# Shaping a nanobody against a phosphotransferase-domain protein

The starting design is a 117-residue nanobody that rests its CDR loops and framework against an aminoglycoside phosphotransferase domain-containing protein from leotiomyceta. Every structure and binding effect here is computed rather than measured.

Target: MDHLPGDNYIYIRGSLAASLPCQLATVKSLARFFAQSWLNARPIDPAQVSTTVNECVAMFHHLSNDLPSRFKSHATQLQGILPMLRSGEHPVVLTHGDLNEMNILVDHASGKITGVVDWAEASFQPFGFTLYALDNALGSMGPDGWEYFDNADYLRNEFWSTFSRLVGGLSKPVMESIRLARVAGLLIRYGTNYNKDFRGMIGVRDSSDASLRYLDALLSD

Starting nanobody: QVQLQESGGGLVQPGGSLRLSCAASGSISSFVFMGWYRQAPGKQRELVAAILSDGSTRYADSVKGRFTISRDNAKNTVYLQMNSLKPEDTAVYYCTAKSAGDPVPYWGQGTQVTVSS

This is the structural model for those sequences.
Amino acid sequence: MDHLPGDNYIYIRGSLAASLPCQLATVKSLARFFAQSWLNARPIDPAQVSTTVNECVAMFHHLSNDLPSRFKSHATQLQGILPMLRSGEHPVVLTHGDLNEMNILVDHASGKITGVVDWAEASFQPFGFTLYALDNALGSMGPDGWEYFDNADYLRNEFWSTFSRLVGGLSKPVMESIRLARVAGLLIRYGTNYNKDFRGMIGVRDSSDASLRYLDALLSD
Amino acid sequence: QVQLQESGGGLVQPGGSLRLSCAASGSISSFVFMGWYRQAPGKQRELVAAILSDGSTRYADSVKGRFTISRDNAKNTVYLQMNSLKPEDTAVYYCTAKSAGDPVPYWGQGTQVTVSS
């Protein structure tokens, strides 16, 4: 369908970065997208929650054992998500599964997100597994490495302020659980290979893989 | 793993033409797009042209009508024909490609284009 307005973010990110008002509109729109995901979390279905928790247990085990050693401390901390998922304080949500710059549509003039496309990888996951989309609104990977935009810290603060306001505030334990979910999403996306038998969550990338440069850049926070 | 190699850059007079080539080594049988970005000193990297898997093309407004992107699937090569070049087109031009199965795009090392009398 050719009815969605806007251009793919990957094509216009550079021109948008020349305008702080446009960058701000992008991160606030992204905060609204994530807030809608949070607020529309499905009612607790014990079978769906149990399935998601079991998948996370297996996945975090693989990450802890198989990632390069410099990432293993991040992977072992992911266990902290599990009690929060079981209690329902950290929701399981429908996630896009591949929320990259090609799948986000943005109005060139305003910087607002106008749509999200290509939901073929959508699945139920802990909230926050696609927060790498925020990182990709704060900087980009180029041939010489990761580069944050000049206003990245301001934009990050505006994202979280907007998100927190829209969802009614967040406690420290919930914020920590969301932080861990972002780390999990980064490790899965940039630290593992796609494998049809395991839906892309199995196998680690070797040290020369360009995707590990994303982990080196984005986990240093 | 895919590597991209650009060629065809150089020095050209205003109004002149250049043709950039980007050859992909390795197999890239399922791409989302291939394209060209450029970066002048002190400026953000910007899209120049892209060709998507369905054959559709995208161009920056500043190059529409002057630049043409094309692709040779048999050679895994993308081309950028640059006509009516202006001093403002001076930049390093980077080839990029994204495969459907990979989370990140591939980048070439860049080729310098200088438009000066």

Numbering runs sequentially along each chain, not by an antibody scheme. The nanobody's Phe33, Leu47, Ala50 and Arg58 gather around the target's helical Ile10 and Tyr11. In CDR3, Pro103 and Val104 lean on target Tyr190, while framework residues Arg45, Tyr94 and Trp107 surround target Pro143.

Each design makes substitutions in the template, the best nanobody so far, and is compared with it.

## The three CDR loops

Problem: Would you expect R58P+P103E to destabilise the complex?

Solution: Yes, it is likely destabilised. In the template, CDR2's Arg58 forms a salt bridge with target Asp7, hydrogen-bonds to Asn8 and lies against Tyr11. Pro103 touches target Arg189, Tyr190 and Arg205. The new design has no reliable pose, and either substitution could be responsible.

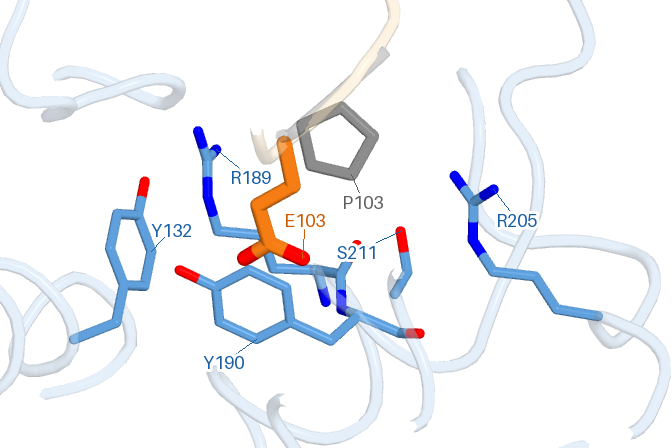
P103E, laid onto the template's pose near target Arg189, Tyr190 and Arg205, with the old side chain gray, the new orange and target residues blue. These views use one predicted model apiece and draw its polar contacts as dashes; some don't hold up in repeat predictions, and the text doesn't count them.

Problem: Predict the consequence of P103S for target engagement.

Solution: Probably weaker engagement. No dependable pose emerges, but serine plausibly gives up both proline's rigidity and its nonpolar contact with target Tyr190.

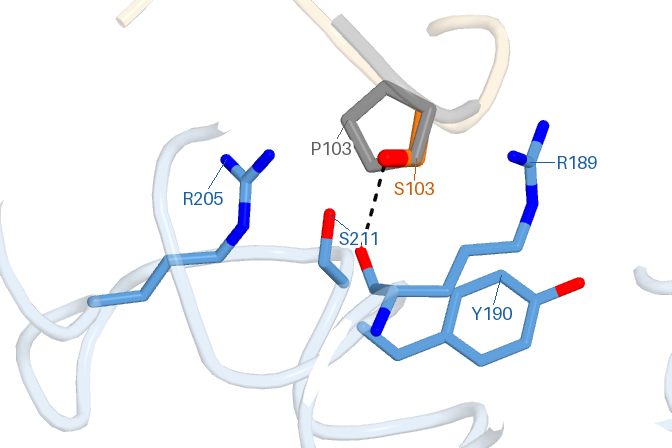
P103S near target Arg189, Tyr190 and Arg205.

Problem: True or false: relative to the template, P103W would favor binding.

Solution: False; it is predicted to disfavor binding, and its placement is uncertain. Tryptophan offers target Tyr190 ample nonpolar surface, so proline's shape may matter more than greasiness.

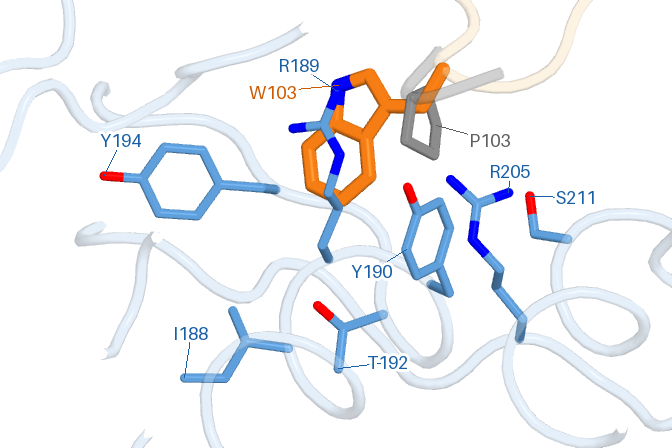
P103W near target Arg189, Tyr190 and Tyr194.

Problem: Would you expect K98S to destabilise the complex?

Solution: Yes, the complex is likely less stable, with no trustworthy pose. Lys98 in CDR3 only grazes target Asn100, so its contacts do not explain the loss.

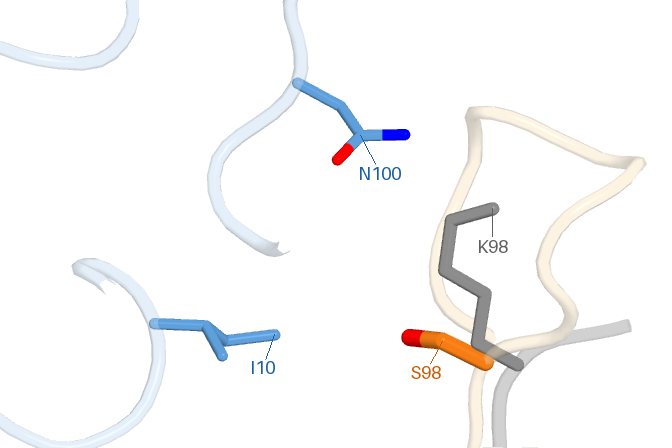
K98S near target Ile10 and Asn100.

Problem: What does R58N+K98T do to target engagement?

Solution: It probably weakens it. Asparagine cannot make Arg58's salt bridge to target Asp7, and threonine shortens position 98 as serine does. The pose is unresolved and the two effects cannot be separated.

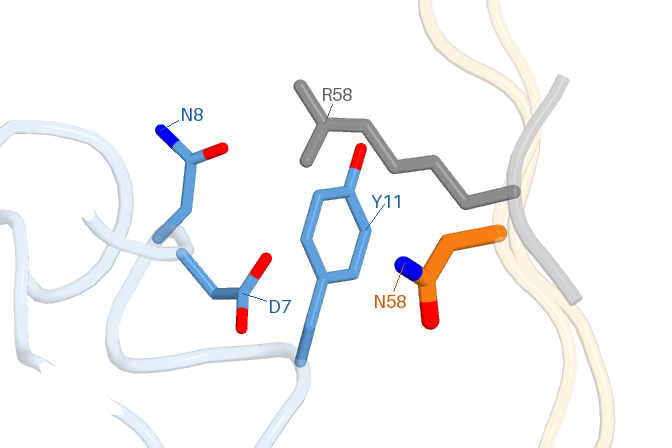
R58N near target Asp7, Asn8 and Tyr11.

Problem: True or false: F33L would favor binding.

Solution: False; weaker binding is predicted. Phe33 in CDR1 sits against target Ile10 and Met102. Leucine may be too small to span them, though the model cannot place this design with confidence.

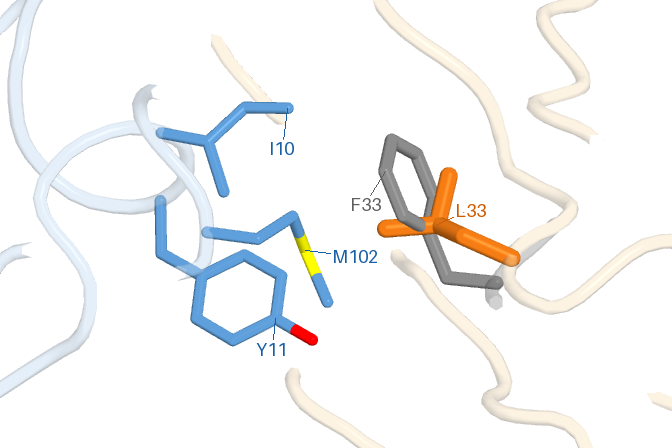
F33L near target Ile10, Tyr11 and Met102.

Problem: Would you expect P103F to destabilise the complex?

Solution: Yes, destabilisation is likely, again without a reliable pose. Small and aromatic replacements alike fall short, suggesting that proline's constrained backbone presents the loop to target Arg189 and Tyr190.

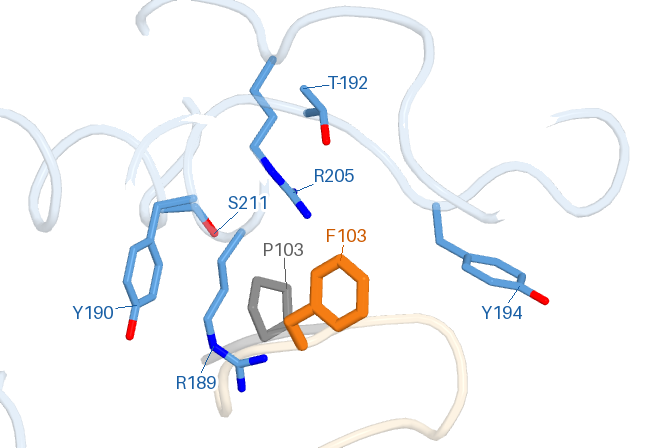
P103F, laid onto the template's pose near target Arg189, Tyr190 and Arg205.

Problem: Predict the consequence of R58L+G101S for engagement.

Solution: Probably weaker engagement, with an uncertain pose. Leucine lacks Arg58's polar links to target Asp7 and Asn8. Serine may restrict CDR3 where Gly101 brushes target Tyr194. Neither effect is isolated.

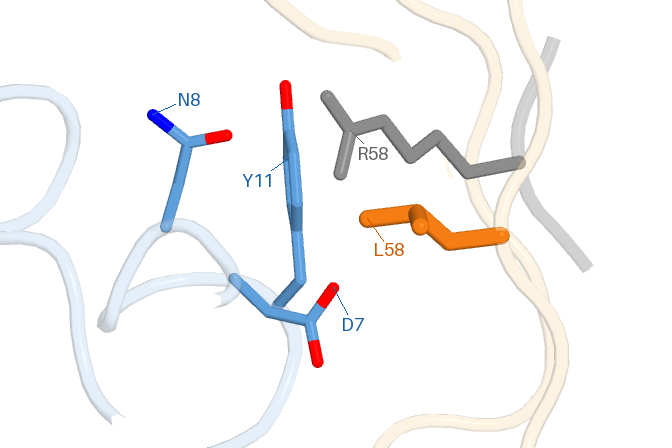
R58L near target Asp7, Asn8 and Tyr11.

Problem: True or false: K98F would favor binding.

Solution: False; predicted binding is about the same, so the template stays. Phe98 reaches target Met102, and the nanobody's Arg45 gains a salt bridge to target Glu147, without net benefit. Given the serine result, position 98 may need size more than charge.

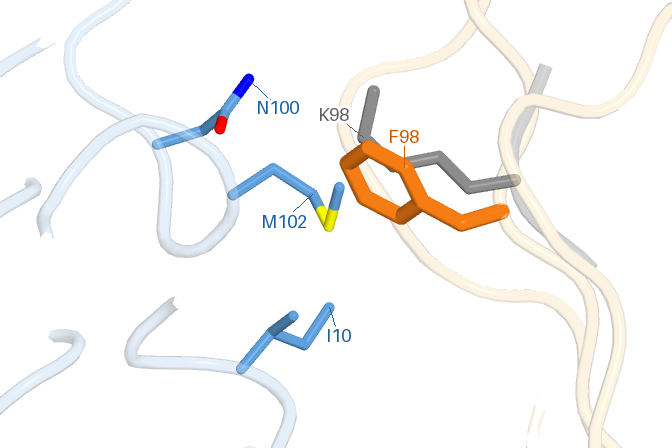
K98F near target Ile10, Asn100 and Met102.

Problem: Would you expect F33M+A50W to destabilise the complex?

Solution: Yes, it is likely destabilised. Methionine removes the ring facing target Ile10 and Met102, while tryptophan may crowd target Tyr11, which CDR2's Ala50 already touches. With no dependable pose, both remain suspects.

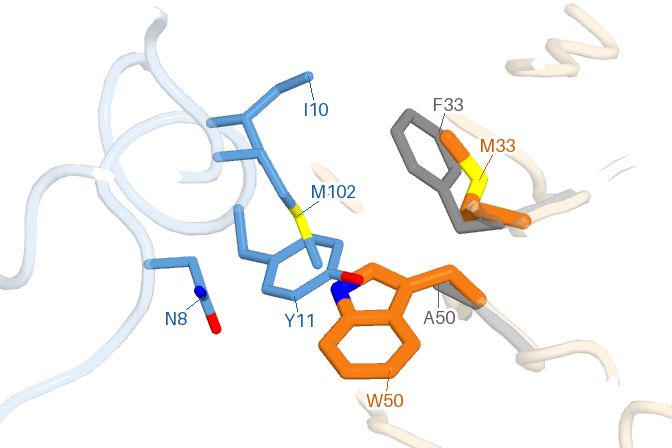
F33M+A50W, laid onto the template's pose near target Ile10, Tyr11 and Met102.

## CDR3 and CDR2 around target Ile10 and Tyr11

Problem: Predict the consequence of D102T+P105F for engagement.

Solution: Probably far stronger engagement, and this design becomes the template. In CDR3, Pro105 only skims target Tyr214, whereas Phe105 settles against target Ile10, plausibly burying nonpolar surface. Asp102 has no steady contact, and Thr102 just reaches target Ser211. The nanobody's Arg45 also pairs with target Glu147. This comparison alone cannot divide the credit.

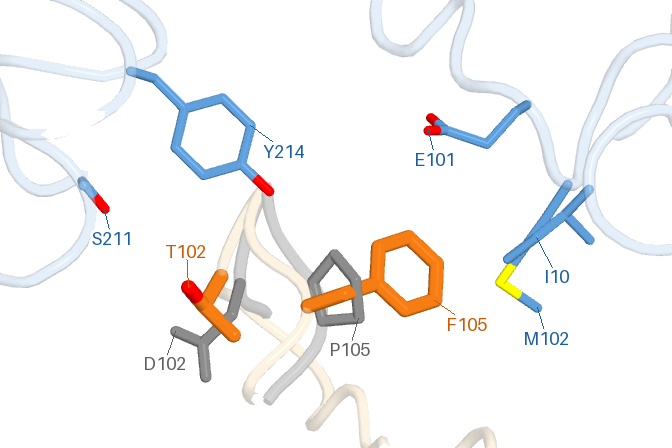
D102T+P105F near target Ile10, Met102, Ser211 and Tyr214.

Problem: True or false: L52Y would favor binding.

Solution: False; it is predicted to disfavor binding strongly. Like leucine, tyrosine at this CDR2 position hardly meets target Tyr11, and the nanobody's Phe33 loses contact with target Ile10. The extra bulk may disturb neighboring packing.

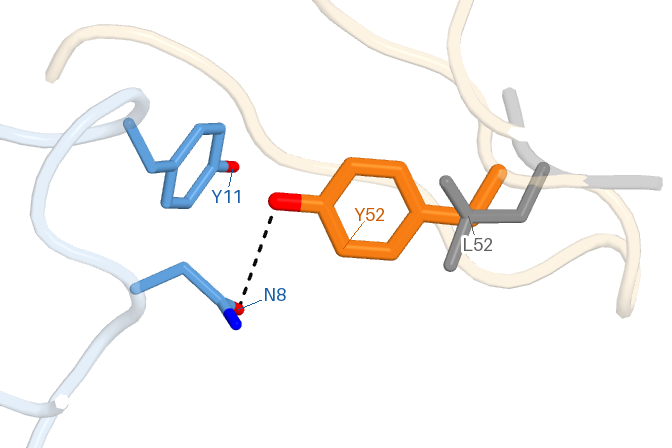
L52Y near target Asn8 and Tyr11.

Problem: Would you expect S99D to destabilise the complex?

Solution: No, the complex is likely stabilised, and S99D joins the template. Neither serine nor aspartate at this CDR3 position steadily touches the target, so contacts leave the gain unexplained.

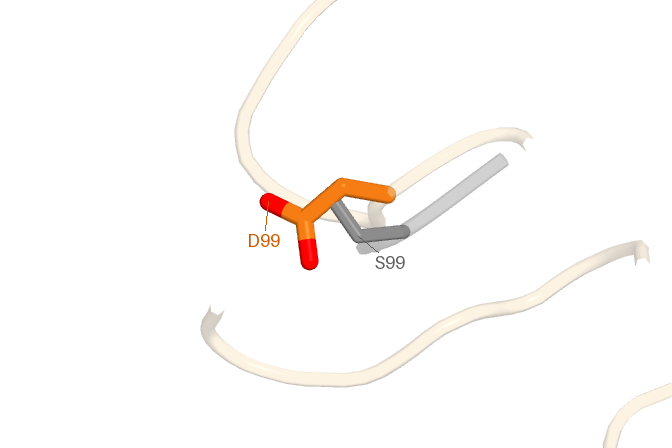
S99D, with no target residue close enough to draw.

Problem: How does L52N affect target engagement?

Solution: It probably strengthens it, and L52N is carried forward. Leu52 only brushes target Tyr11 and Met102, whereas Asn52 hydrogen-bonds to that tyrosine. The nanobody's Phe105 also gains contact with target Glu101. A compact polar group seems to suit this spot better than leucine or a large ring.

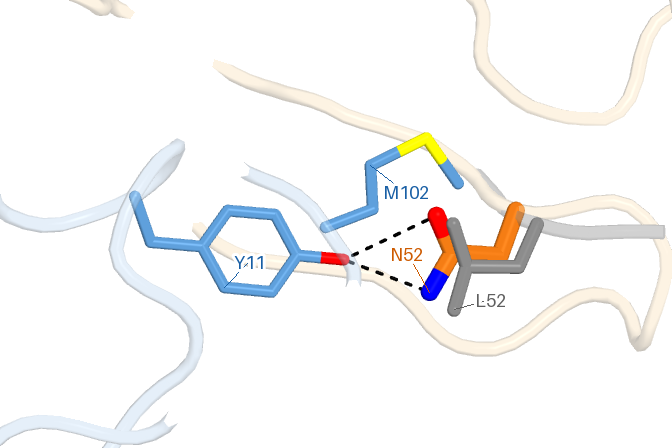
L52N near target Tyr11 and Met102.

Problem: True or false: R58Y would favor binding.

Solution: False; predicted binding is essentially unaffected, and the template keeps Arg58. Tyr58 gives up the salt bridge to target Asp7 but still lies against target Tyr11 and adds a hydrogen bond to its backbone. One polar link apparently compensates for the other.

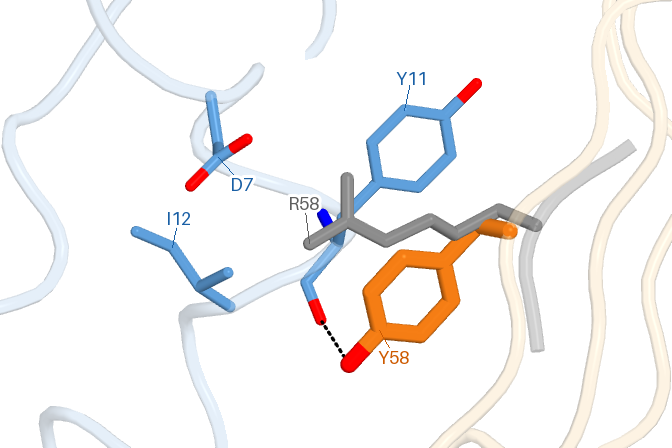
R58Y near target Asp7, Tyr11 and Ile12.

## CDR3 beside target Tyr214

Problem: Would you expect V104F+F105S to destabilise the complex?

Solution: Yes, it is likely much less stable. Phe104 keeps valine's contacts with target Ser211 and Tyr214, trading Ala210 for Tyr190 and Arg205. Ser105 retains the backbone hydrogen bond to target Tyr214 but loses the ring's packing against Ile10, Glu101 and Met102. That loss is a plausible cause, though Phe104 may contribute.

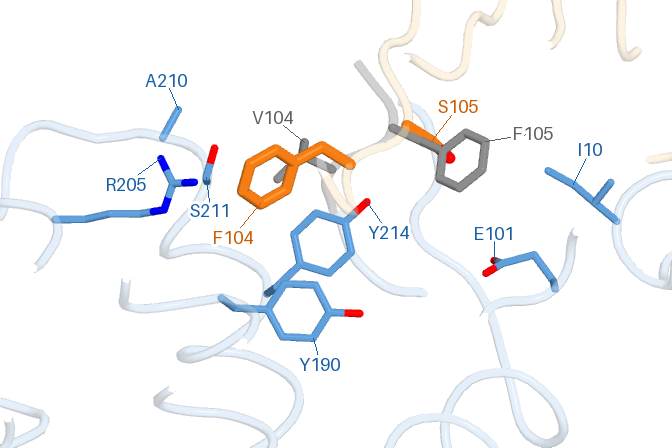
V104F+F105S near target Ile10, Tyr190, Ser211 and Tyr214.

Problem: Predict the consequence of F105P for engagement.

Solution: Probably far weaker engagement. Restoring proline removes the packing against target Ile10, Glu101 and Met102. Lacking an amide hydrogen, it also loses the backbone bond to target Tyr214. Other contacts shift, and the salt bridge from Arg45 to target Glu147 disappears. This lone reversal supports a major role for Phe105 in the earlier paired gain.

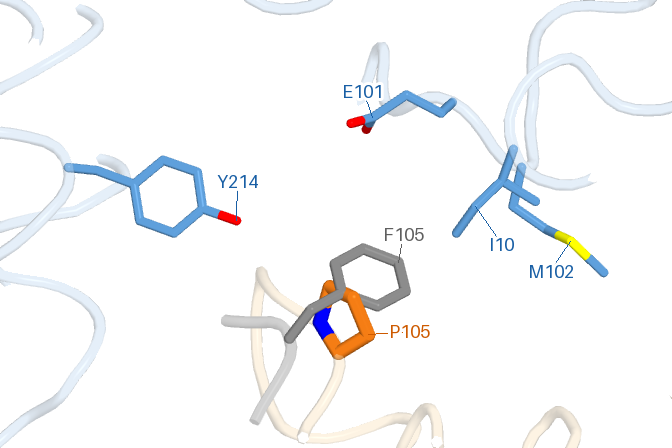
F105P near target Ile10, Glu101, Met102 and Tyr214.

Problem: True or false: V104G would favor binding.

Solution: False; much weaker binding is predicted. Val104 nestles against target Ala210, Ser211 and Tyr214, whereas glycine makes only glancing contacts. The neighboring Phe105 also loses target Glu101, so valine may both fill space and steady the loop.

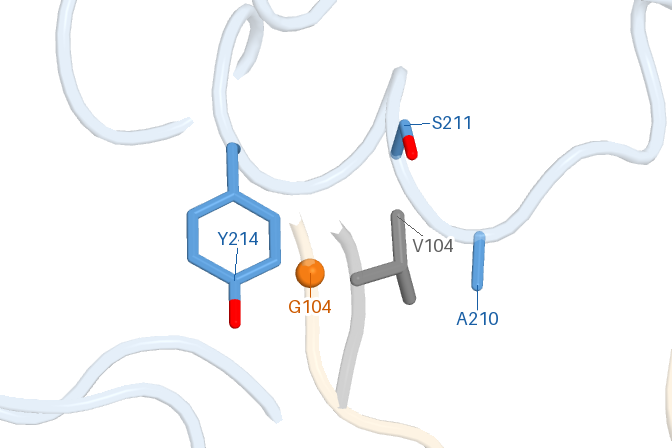
V104G near target Ala210, Ser211 and Tyr214.

## What this target wants

The best design carries L52N+S99D+D102T+P105F. It is predicted to bind far better than the start, with a confidently modelled interface.

Final nanobody: QVQLQESGGGLVQPGGSLRLSCAASGSISSFVFMGWYRQAPGKQRELVAAINSDGSTRYADSVKGRFTISRDNAKNTVYLQMNSLKPEDTAVYYCTAKDAGTPVFYWGQGTQVTVSS

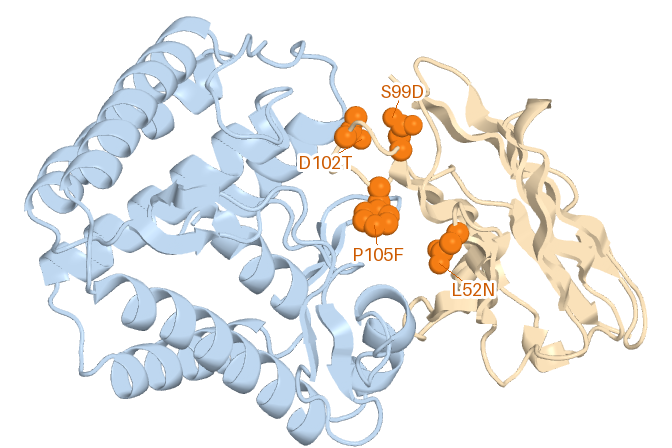
The final complex, with the target pale blue, the nanobody pale orange and side chains that differ from the start as orange spheres.

The predictions favor aromatic rings at nanobody positions 33 and 105, covering target Ile10 and Met102. Beside them, CDR3 does best with rigid Pro103 against target Arg189 and Tyr190, and compact, nonpolar Val104 against the helix bearing Tyr214. Target Tyr11 suits a small hydrogen-bonding partner at binder position 52, and arginine or tyrosine at 58. Asp99 is favored for unclear reasons, while Thr102 is never tested alone. The framework contacts around target Pro143 persist, also untested.

The predictions argue against replacing Pro103, shrinking positions 33, 98, 104 or 105, and putting a bulky ring at 52.